Target, an Activator of Hsp90 ATPase 1 family protein from Actinomycetes: MGRTRDAGYQIGVSTTLDAPPEAVLGVLAGARGQECWLGEGARVDLEVGAVFSAADGSTGEVRGLGRGERIRVRRRRPDGRTTTQQVAVARRGARTVMVLHEEGLESPRERERRRAHWRGVAHRLVGLVEEAARTAAGAGG

Starting minibinder: SKEYRERYKKIFRKVKNGELSPEEVRSDPEMMRALVSYYIERGMDGDPEVALYMFVINVKYDD

Backbone model:
């Protein structure tokens, strides 16, 4: 019997960074950032409809863009299951909140596994944002 | 009950049209309960900060 009540589970992870939204989104959109949240080997031009593959065999398609504030993709795993993943930035005073979100998960157990995954991704992205901020301030040279 | 859905819709409309800021929503426990309840029904684990920022994004973009 079809079950519409199990349309999907979702998880989000947020973190606050001491960088402007443009810098955070720039990392998310850039090559190194894309590998963090889309997976190793993933690289896509940010246009609605653009497709990409990652080293783990998954594929994806860009489904939505904001006015430089979010990137939304549909992902397909090698086993054919799909989810929708989104990264976004929002201003909070002088700082920026970065939100990483995935929906279409099949169970609370999968949701917890994806929470751990996205927390790890967030940690790596914070590192990239901090690195970019040091270079932009001219301290890097 | 269905009261949180009605409250969610009202909060959504007010934020979308500029009558209410995300900061005001964050500061109001009843509004935050409505947001959290809405997202729990949609399969989220009820993290208030995530619920708030997902809400902000959804108001700004048509989903």
């Amino acid at each position: 019997m079809g079950r519409t009540r199990d349309a999907g589970y979702q998880i989000g992870v947020s973190t606050t960074l001491d960088a402007p939204p443009e810098a955070v989104l720039g990392v998310l959109a850039g090559a190194r950032g894309q590998e963090c949240w889309l997976g190793e080997g993933a690289r896509v031009d940010l246009e609605v409809g653009a497709v990409f593959s990652a080293a783990d065999g998954s594929t994806g398609e860009v489904r939505g863009l904001g006015r430089g504030e979010r990137i939304r993709v549909r992902r397909r795993r090698p086993d054919g299951r799909t989810t929708t993943q989104q990264v976004a930035v929002a201003r909070r005073g002088a700082r920026t909140v970065m939100v990483l979100h995935e929906e279409g998960l099949e169970s609370p157990r999968e949701r917890e596994r994806r929470r751990a995954h996205w927390r790890g991704v967030a940690h790596r992205l914070v590192g990239l944002v901090e690195e970019a901020a040091r270079t932009a301030a001219g301290a890097g040279g | 009950s269905k009261e949180y859905r009605e409250r969610y819709k009202k909060i959504f409309r007010k934020v979308k049209n500029g009558e209410l800021s995300p900061e005001e929503v964050r500061s109001d426990p009843e509004m935050m309960r409505a947001l959290v309840s809405y997202y729990i029904e949609r399969g989220m684990d009820g993290d208030p900060e995530v619920a708030l920022y997902m809400f902000v994004i959804n108001v700004k973009y048509d989903d």

All structures and binding outcomes here are computed predictions, not measurements.

## Step 1: V50L

Problem: The starting design is the first baseline. Its V50, in helix 4, rests on target G12 and V13. Does V50L improve predicted binding?

Solution: No, it worsens it, so V50 stays. L50 meets target V99 instead, and hydrogen bonds to target Q10 and S14 disappear. Leucine's shape probably fits this strand poorly.

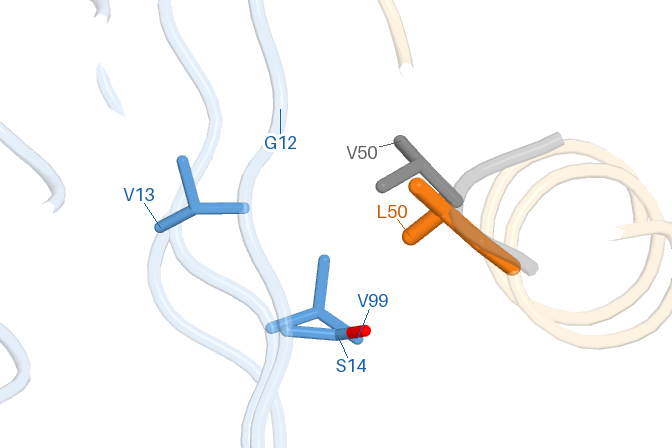
V50L, with the old side chain gray, the new one orange, and target G12, V13, S14 and V99 blue. Each close-up shows one of several predicted models, with close polar atoms joined by dashes; the text counts only contacts that most of the models share.

## Step 2: R26K

Problem: Binder R26, in helix 2, lies near the similarly charged target R92. In your opinion, does R26K push predicted affinity up or down?

Solution: Up, and K26 enters the baseline. It remains near R92, while binder E49 settles against target S14 and binder K60 loses its packing with target E69. Lysine may be easier to accommodate, but the contacts do not clearly explain the gain.

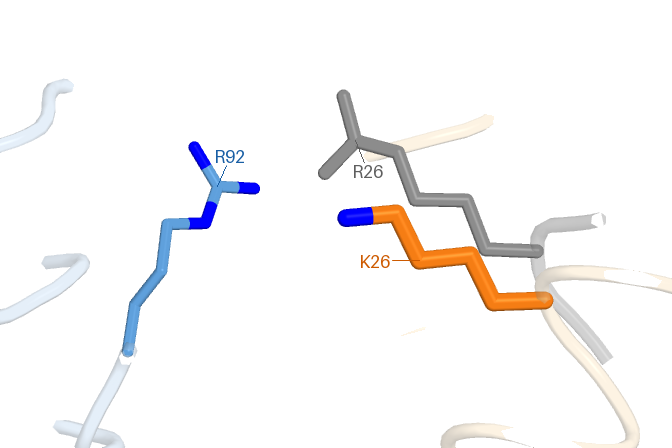
R26K beside target R92.

## Step 3: V50I/I57L

Problem: In binder helix 4, V50 touches target G12 and V13, and I57 touches target A88. Estimate whether V50I/I57L improves, impairs or maintains binding.

Solution: Predicted binding improves, and both substitutions are kept. I50 retains valine's contacts and reaches target S14, which binder E49 stops leaning on. L57 only grazes target R70, Q86 and A88. Isoleucine may help by adding bulk while preserving valine's branching near the backbone, but neither substitution can be credited alone.

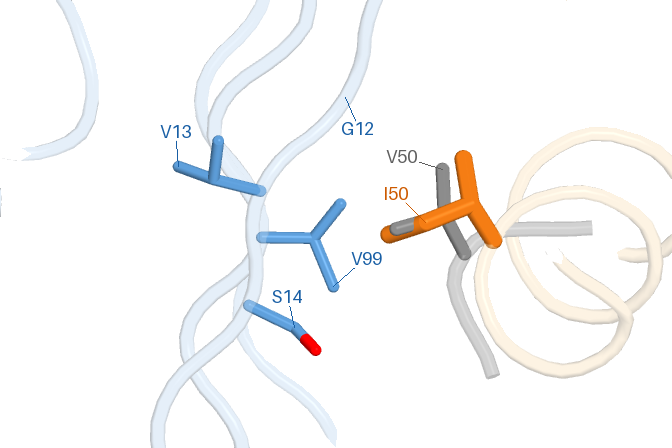
V50I with target G12, V13, S14 and V99.

## Step 4: M44V

Problem: Binder M44, in the loop before helix 4, lies against target Q10. Does M44V improve modelled binding?

Solution: No, it makes it far worse, and the baseline stands. The variant cannot be placed reliably on the target. Valine's branching may restrict a loop that needs a particular bend.

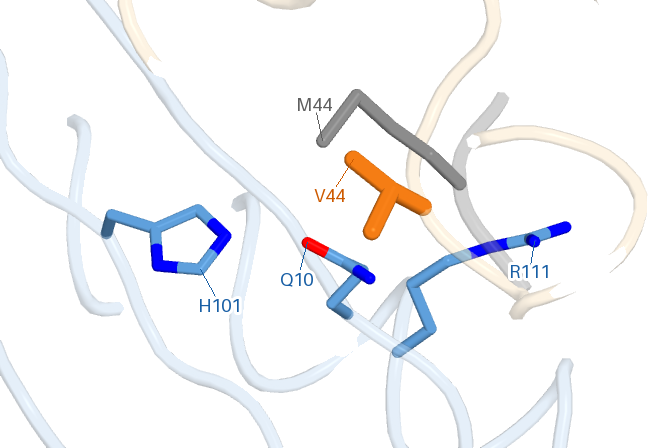
M44V laid onto the earlier design's pose, with target Q10, H101 and R111.

## Step 5: M44G

Problem: Binder M44 still contacts target Q10. Would you expect M44G to move affinity up or down?

Solution: Up, by prediction, so G44 joins the baseline. It makes a backbone hydrogen bond to target R111. Binder Y39 now meets target Q10, and binder D63 forms a salt bridge with target R72. Glycine's flexibility plausibly permits a loop shape that methionine favors less and valine resists.

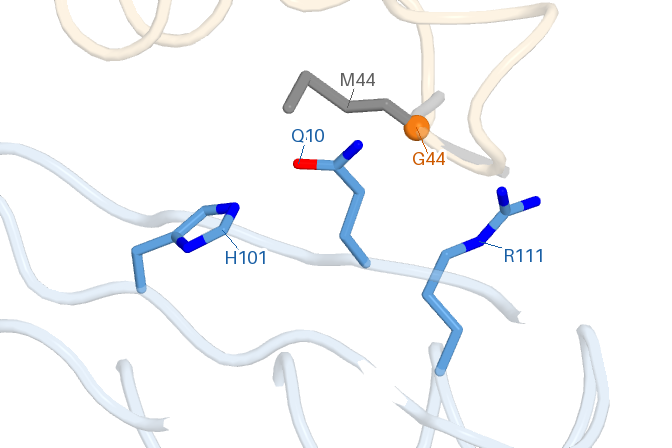
M44G with target Q10, H101 and R111.

## Step 6: Y61R

Problem: Y61, in the binder's tail, nestles against target G66, E69 and R70 and hydrogen-bonds to E69. Is Y61R predicted to improve binding?

Solution: No, it does worse, and Y61 stays. R61 sits near target R72, another positive charge. Binder L57 gains a backbone hydrogen bond to target R70, but binder K60 and D63 lose their salt bridges to target E69 and R70, respectively. Losing the ring probably unsettles the tail.

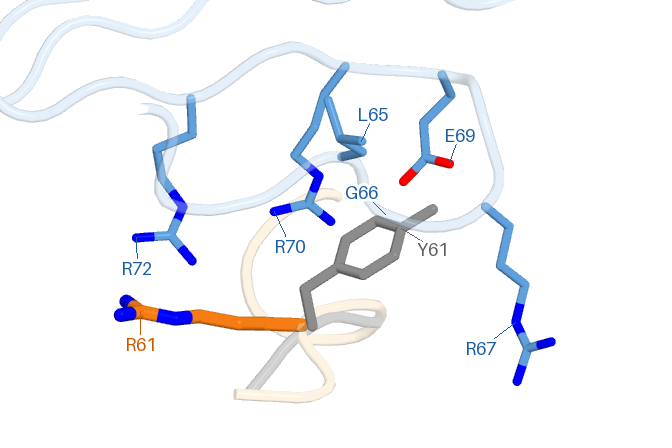
Y61R with target G66, E69, R70 and R72.

## Step 7: I50Q

Problem: Binder I50 covers target G12 and V13. Does I50Q give better computed binding?

Solution: No, far worse, so I50 remains. Q50 keeps the G12 contact and hydrogen-bonds to target S14, while binder E49 loses its own bond to S14 and its salt bridge to target R92. A polar group here seems to sacrifice nonpolar packing and compete with its neighbor.

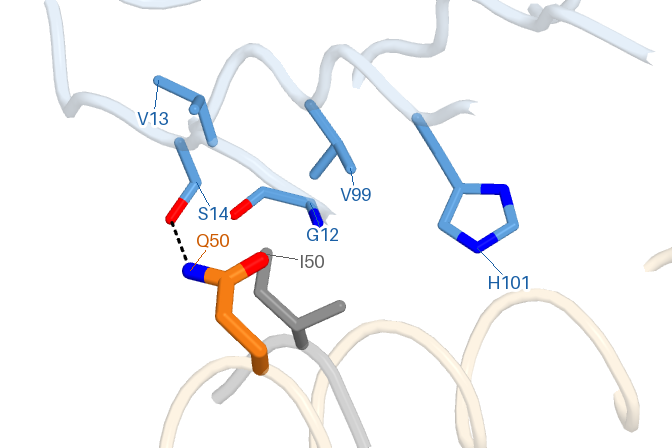
I50Q with target G12, V13, S14, V99 and H101.

## Step 8: D45E/D63N

Problem: Binder loop residue D45 touches target I11 and forms a salt bridge with target R115. Binder D63 pairs with target R70 and R72. Which way do you think D45E/D63N pushes predicted affinity?

Solution: Down, and neither substitution is kept. E45 forms salt bridges with target R111 and R115, but leaves I11 and approaches the negative target E112. N63 merely brushes R70. Either the longer acid or the lost tail charge could be responsible.

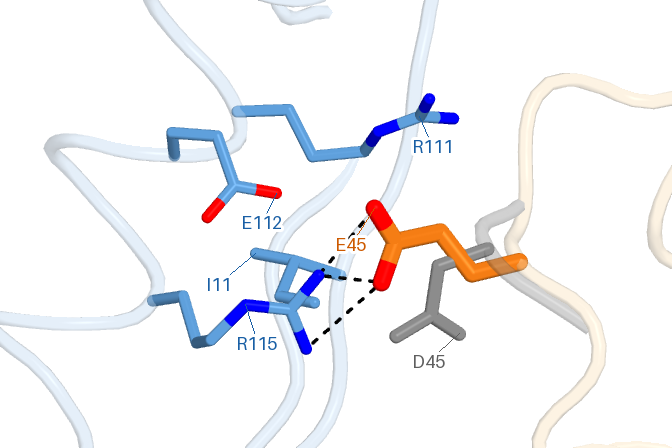
D45E with target I11, R111, E112 and R115.

## Step 9: D45A

Problem: Binder D45 sits against target I11 and offsets the charge of target R115. Estimate whether D45A improves, impairs or maintains binding.

Solution: It is predicted to impair binding severely, and D45 stays. No dependable bound arrangement emerges. Alanine cannot form the salt bridge, which may be what anchors this loop.

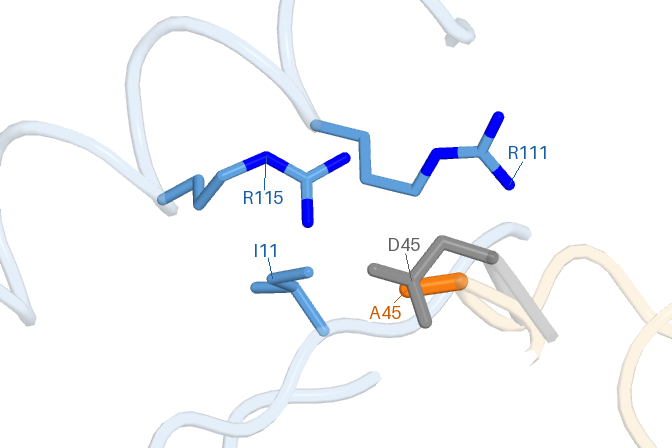
D45A laid onto the earlier design's pose, with target I11, R111 and R115.

## Step 10: Y39Q/K60H

Problem: Binder Y39, in helix 3, leans on target Q10, and binder K60, in helix 4, forms a salt bridge with target E69. Does Y39Q/K60H improve predicted binding?

Solution: No, it makes it much worse, and both are dropped. Q39 hardly reaches Q10, and H60 has no lasting target contact. Histidine, shorter and mostly uncharged, is probably a poor partner for E69, though this step cannot separate the two effects.

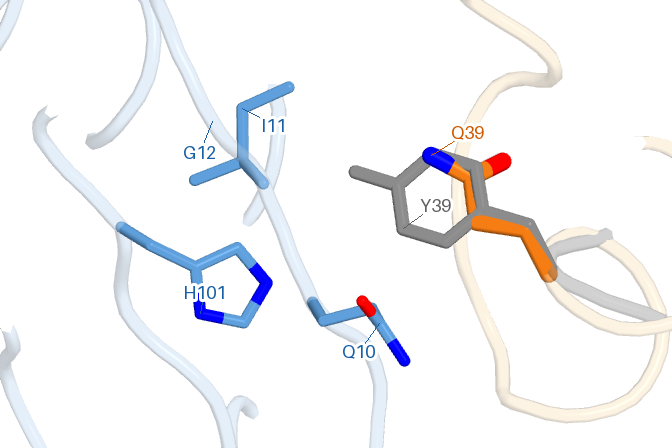
Y39Q with target Q10, I11, G12 and H101.

## Step 11: M54W

Problem: Binder M54, in helix 4, presses against target H101. In your view, does M54W raise or lower modelled affinity?

Solution: Neither, it seems, so M54 is retained. W54 touches and hydrogen-bonds to target Q10. Meanwhile binder Y53 loses a hydrogen bond to target R92, and binder L57 loses its packing against target R70 and A88. The gains and losses may cancel.

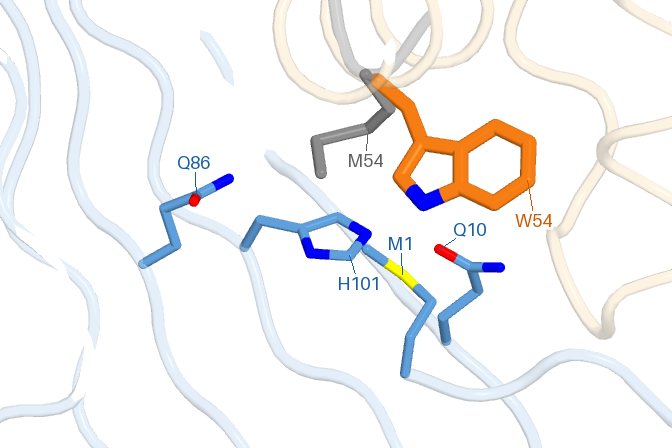
M54W with target M1, Q10, Q86 and H101.

## Step 12: Y39T

Problem: Binder Y39 lies against target Q10. Judge whether Y39T improves, impairs or maintains binding.

Solution: Predicted binding is roughly maintained, and the baseline keeps Y39. T39 only skims Q10, so the ring's contact appears dispensable. This casts suspicion on K60H in step 10, although glutamine and threonine need not behave alike.

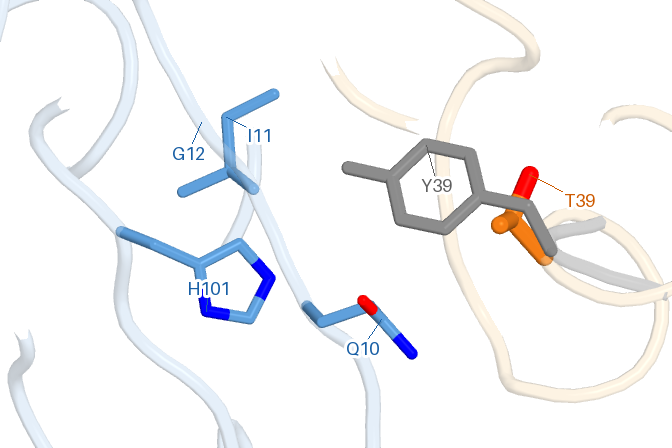
Y39T with target Q10, I11, G12 and H101.

## Step 13: D45L

Problem: Binder D45 contacts target I11 and pairs with target R115. Does D45L improve computed binding?

Solution: No, it is far worse and is discarded. The binder shifts, putting L45 against target G12, V13 and V99. Other contacts form, but binder R42 and G43 lose their backbone hydrogen bonds to target Q10. Nonpolar packing apparently cannot replace the charge pair that positions the loop.

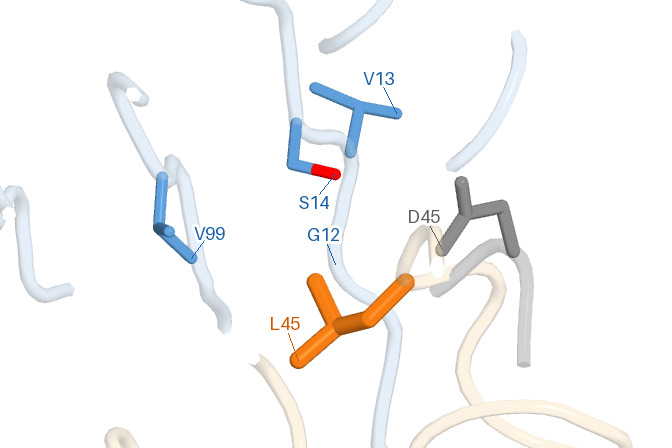
D45L, with the old binder laid onto the new pose, beside target G12, V13, S14 and V99.

## Step 14: D45W

Problem: The baseline still has D45 beside target I11 and R115. Do you expect D45W to send affinity up or down?

Solution: Sharply down in the prediction, so D45 remains. W45 finds no stable partner, and the binder moves, bringing its Y53 to target V89 and losing backbone hydrogen bonds to target Q10 and R111. Since small and large replacements alike fare badly, the missing charge is the likely common cause.

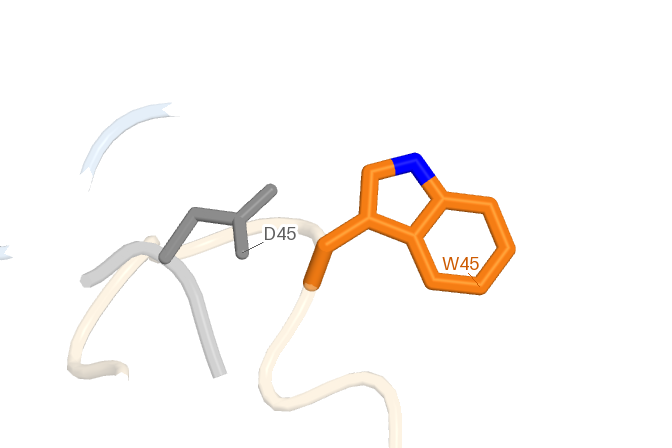
D45W, with the old binder laid onto the new pose and no target residue near enough to draw.

## Step 15: Y61T

Problem: Binder Y61 spans target G66, E69 and R70, with a hydrogen bond to E69. Estimate whether Y61T strengthens, weakens or preserves binding.

Solution: It greatly weakens predicted binding, and Y61 stays. T61 touches only R70, and the salt bridges lost in step 6 break again. This suggests that the ring helps hold binder K60 and D63 against their partners.

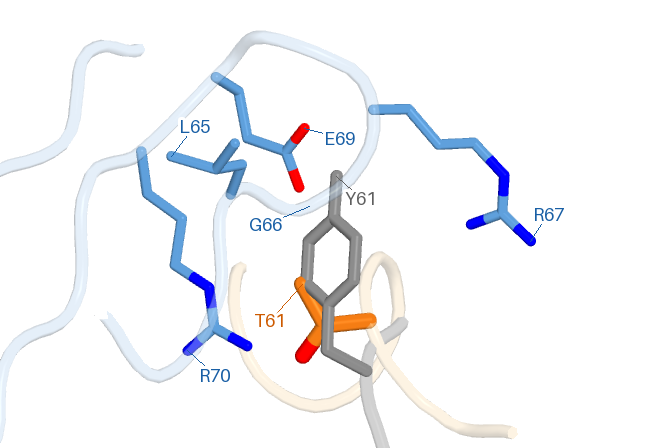
Y61T with target L65, G66, R67, E69 and R70.

## Step 16: M54G

Problem: Binder M54 rests on target H101. Does M54G improve modelled binding?

Solution: No, it makes it far worse, and M54 stays. G54 makes no consistent contact, binder L57 loses its packing with target R70 and A88, and binder D63 loses a backbone hydrogen bond to target R72. Given that tryptophan is tolerated, this position probably needs bulk, and glycine may also loosen the helix.

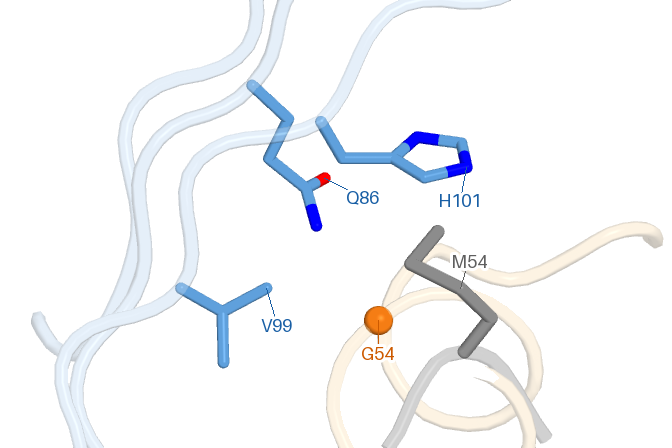
M54G with target Q86, V99 and H101.

## What the target wants

The best design carries R26K/M44G/V50I/I57L. It is predicted to bind far better than the start, with a confidently modelled interface.

Final sequence: SKEYRERYKKIFRKVKNGELSPEEVKSDPEMMRALVSYYIERGGDGDPEIALYMFVLNVKYDD

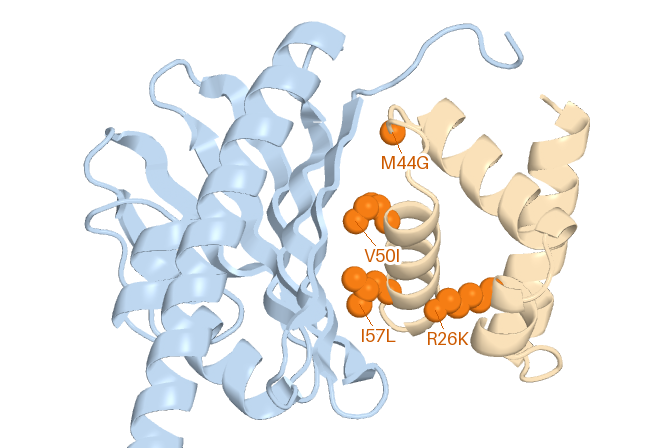
The final complex, with the target pale blue, the binder pale orange and the side chains that differ from the start as orange spheres.

The predictions favor a flexible binder loop whose backbone bonds to target Q10 and R111, with glycine at 44 and aspartate at 45 facing target R115. Along helix 4, they favor a nonpolar side chain branched near the backbone at 50, over target G12 and V13, and a sizeable one at 54, where methionine meets target H101. Binder E49 and Y53 also engage the target's strands, though neither is varied.

Toward the binder's end, the favored arrangement is tyrosine at 61 between complementary charges: K60 for target E69, and D63 for target R70 and R72. Those two charges are only tested within double substitutions, so their roles are less certain. Lysine is preferred to arginine at binder position 26, while 39 tolerates threonine.

The predictions argue against valine at binder position 44, uncharged replacements at 45, leucine or glutamine at 50, glycine at 54, and giving up the tyrosine at 61.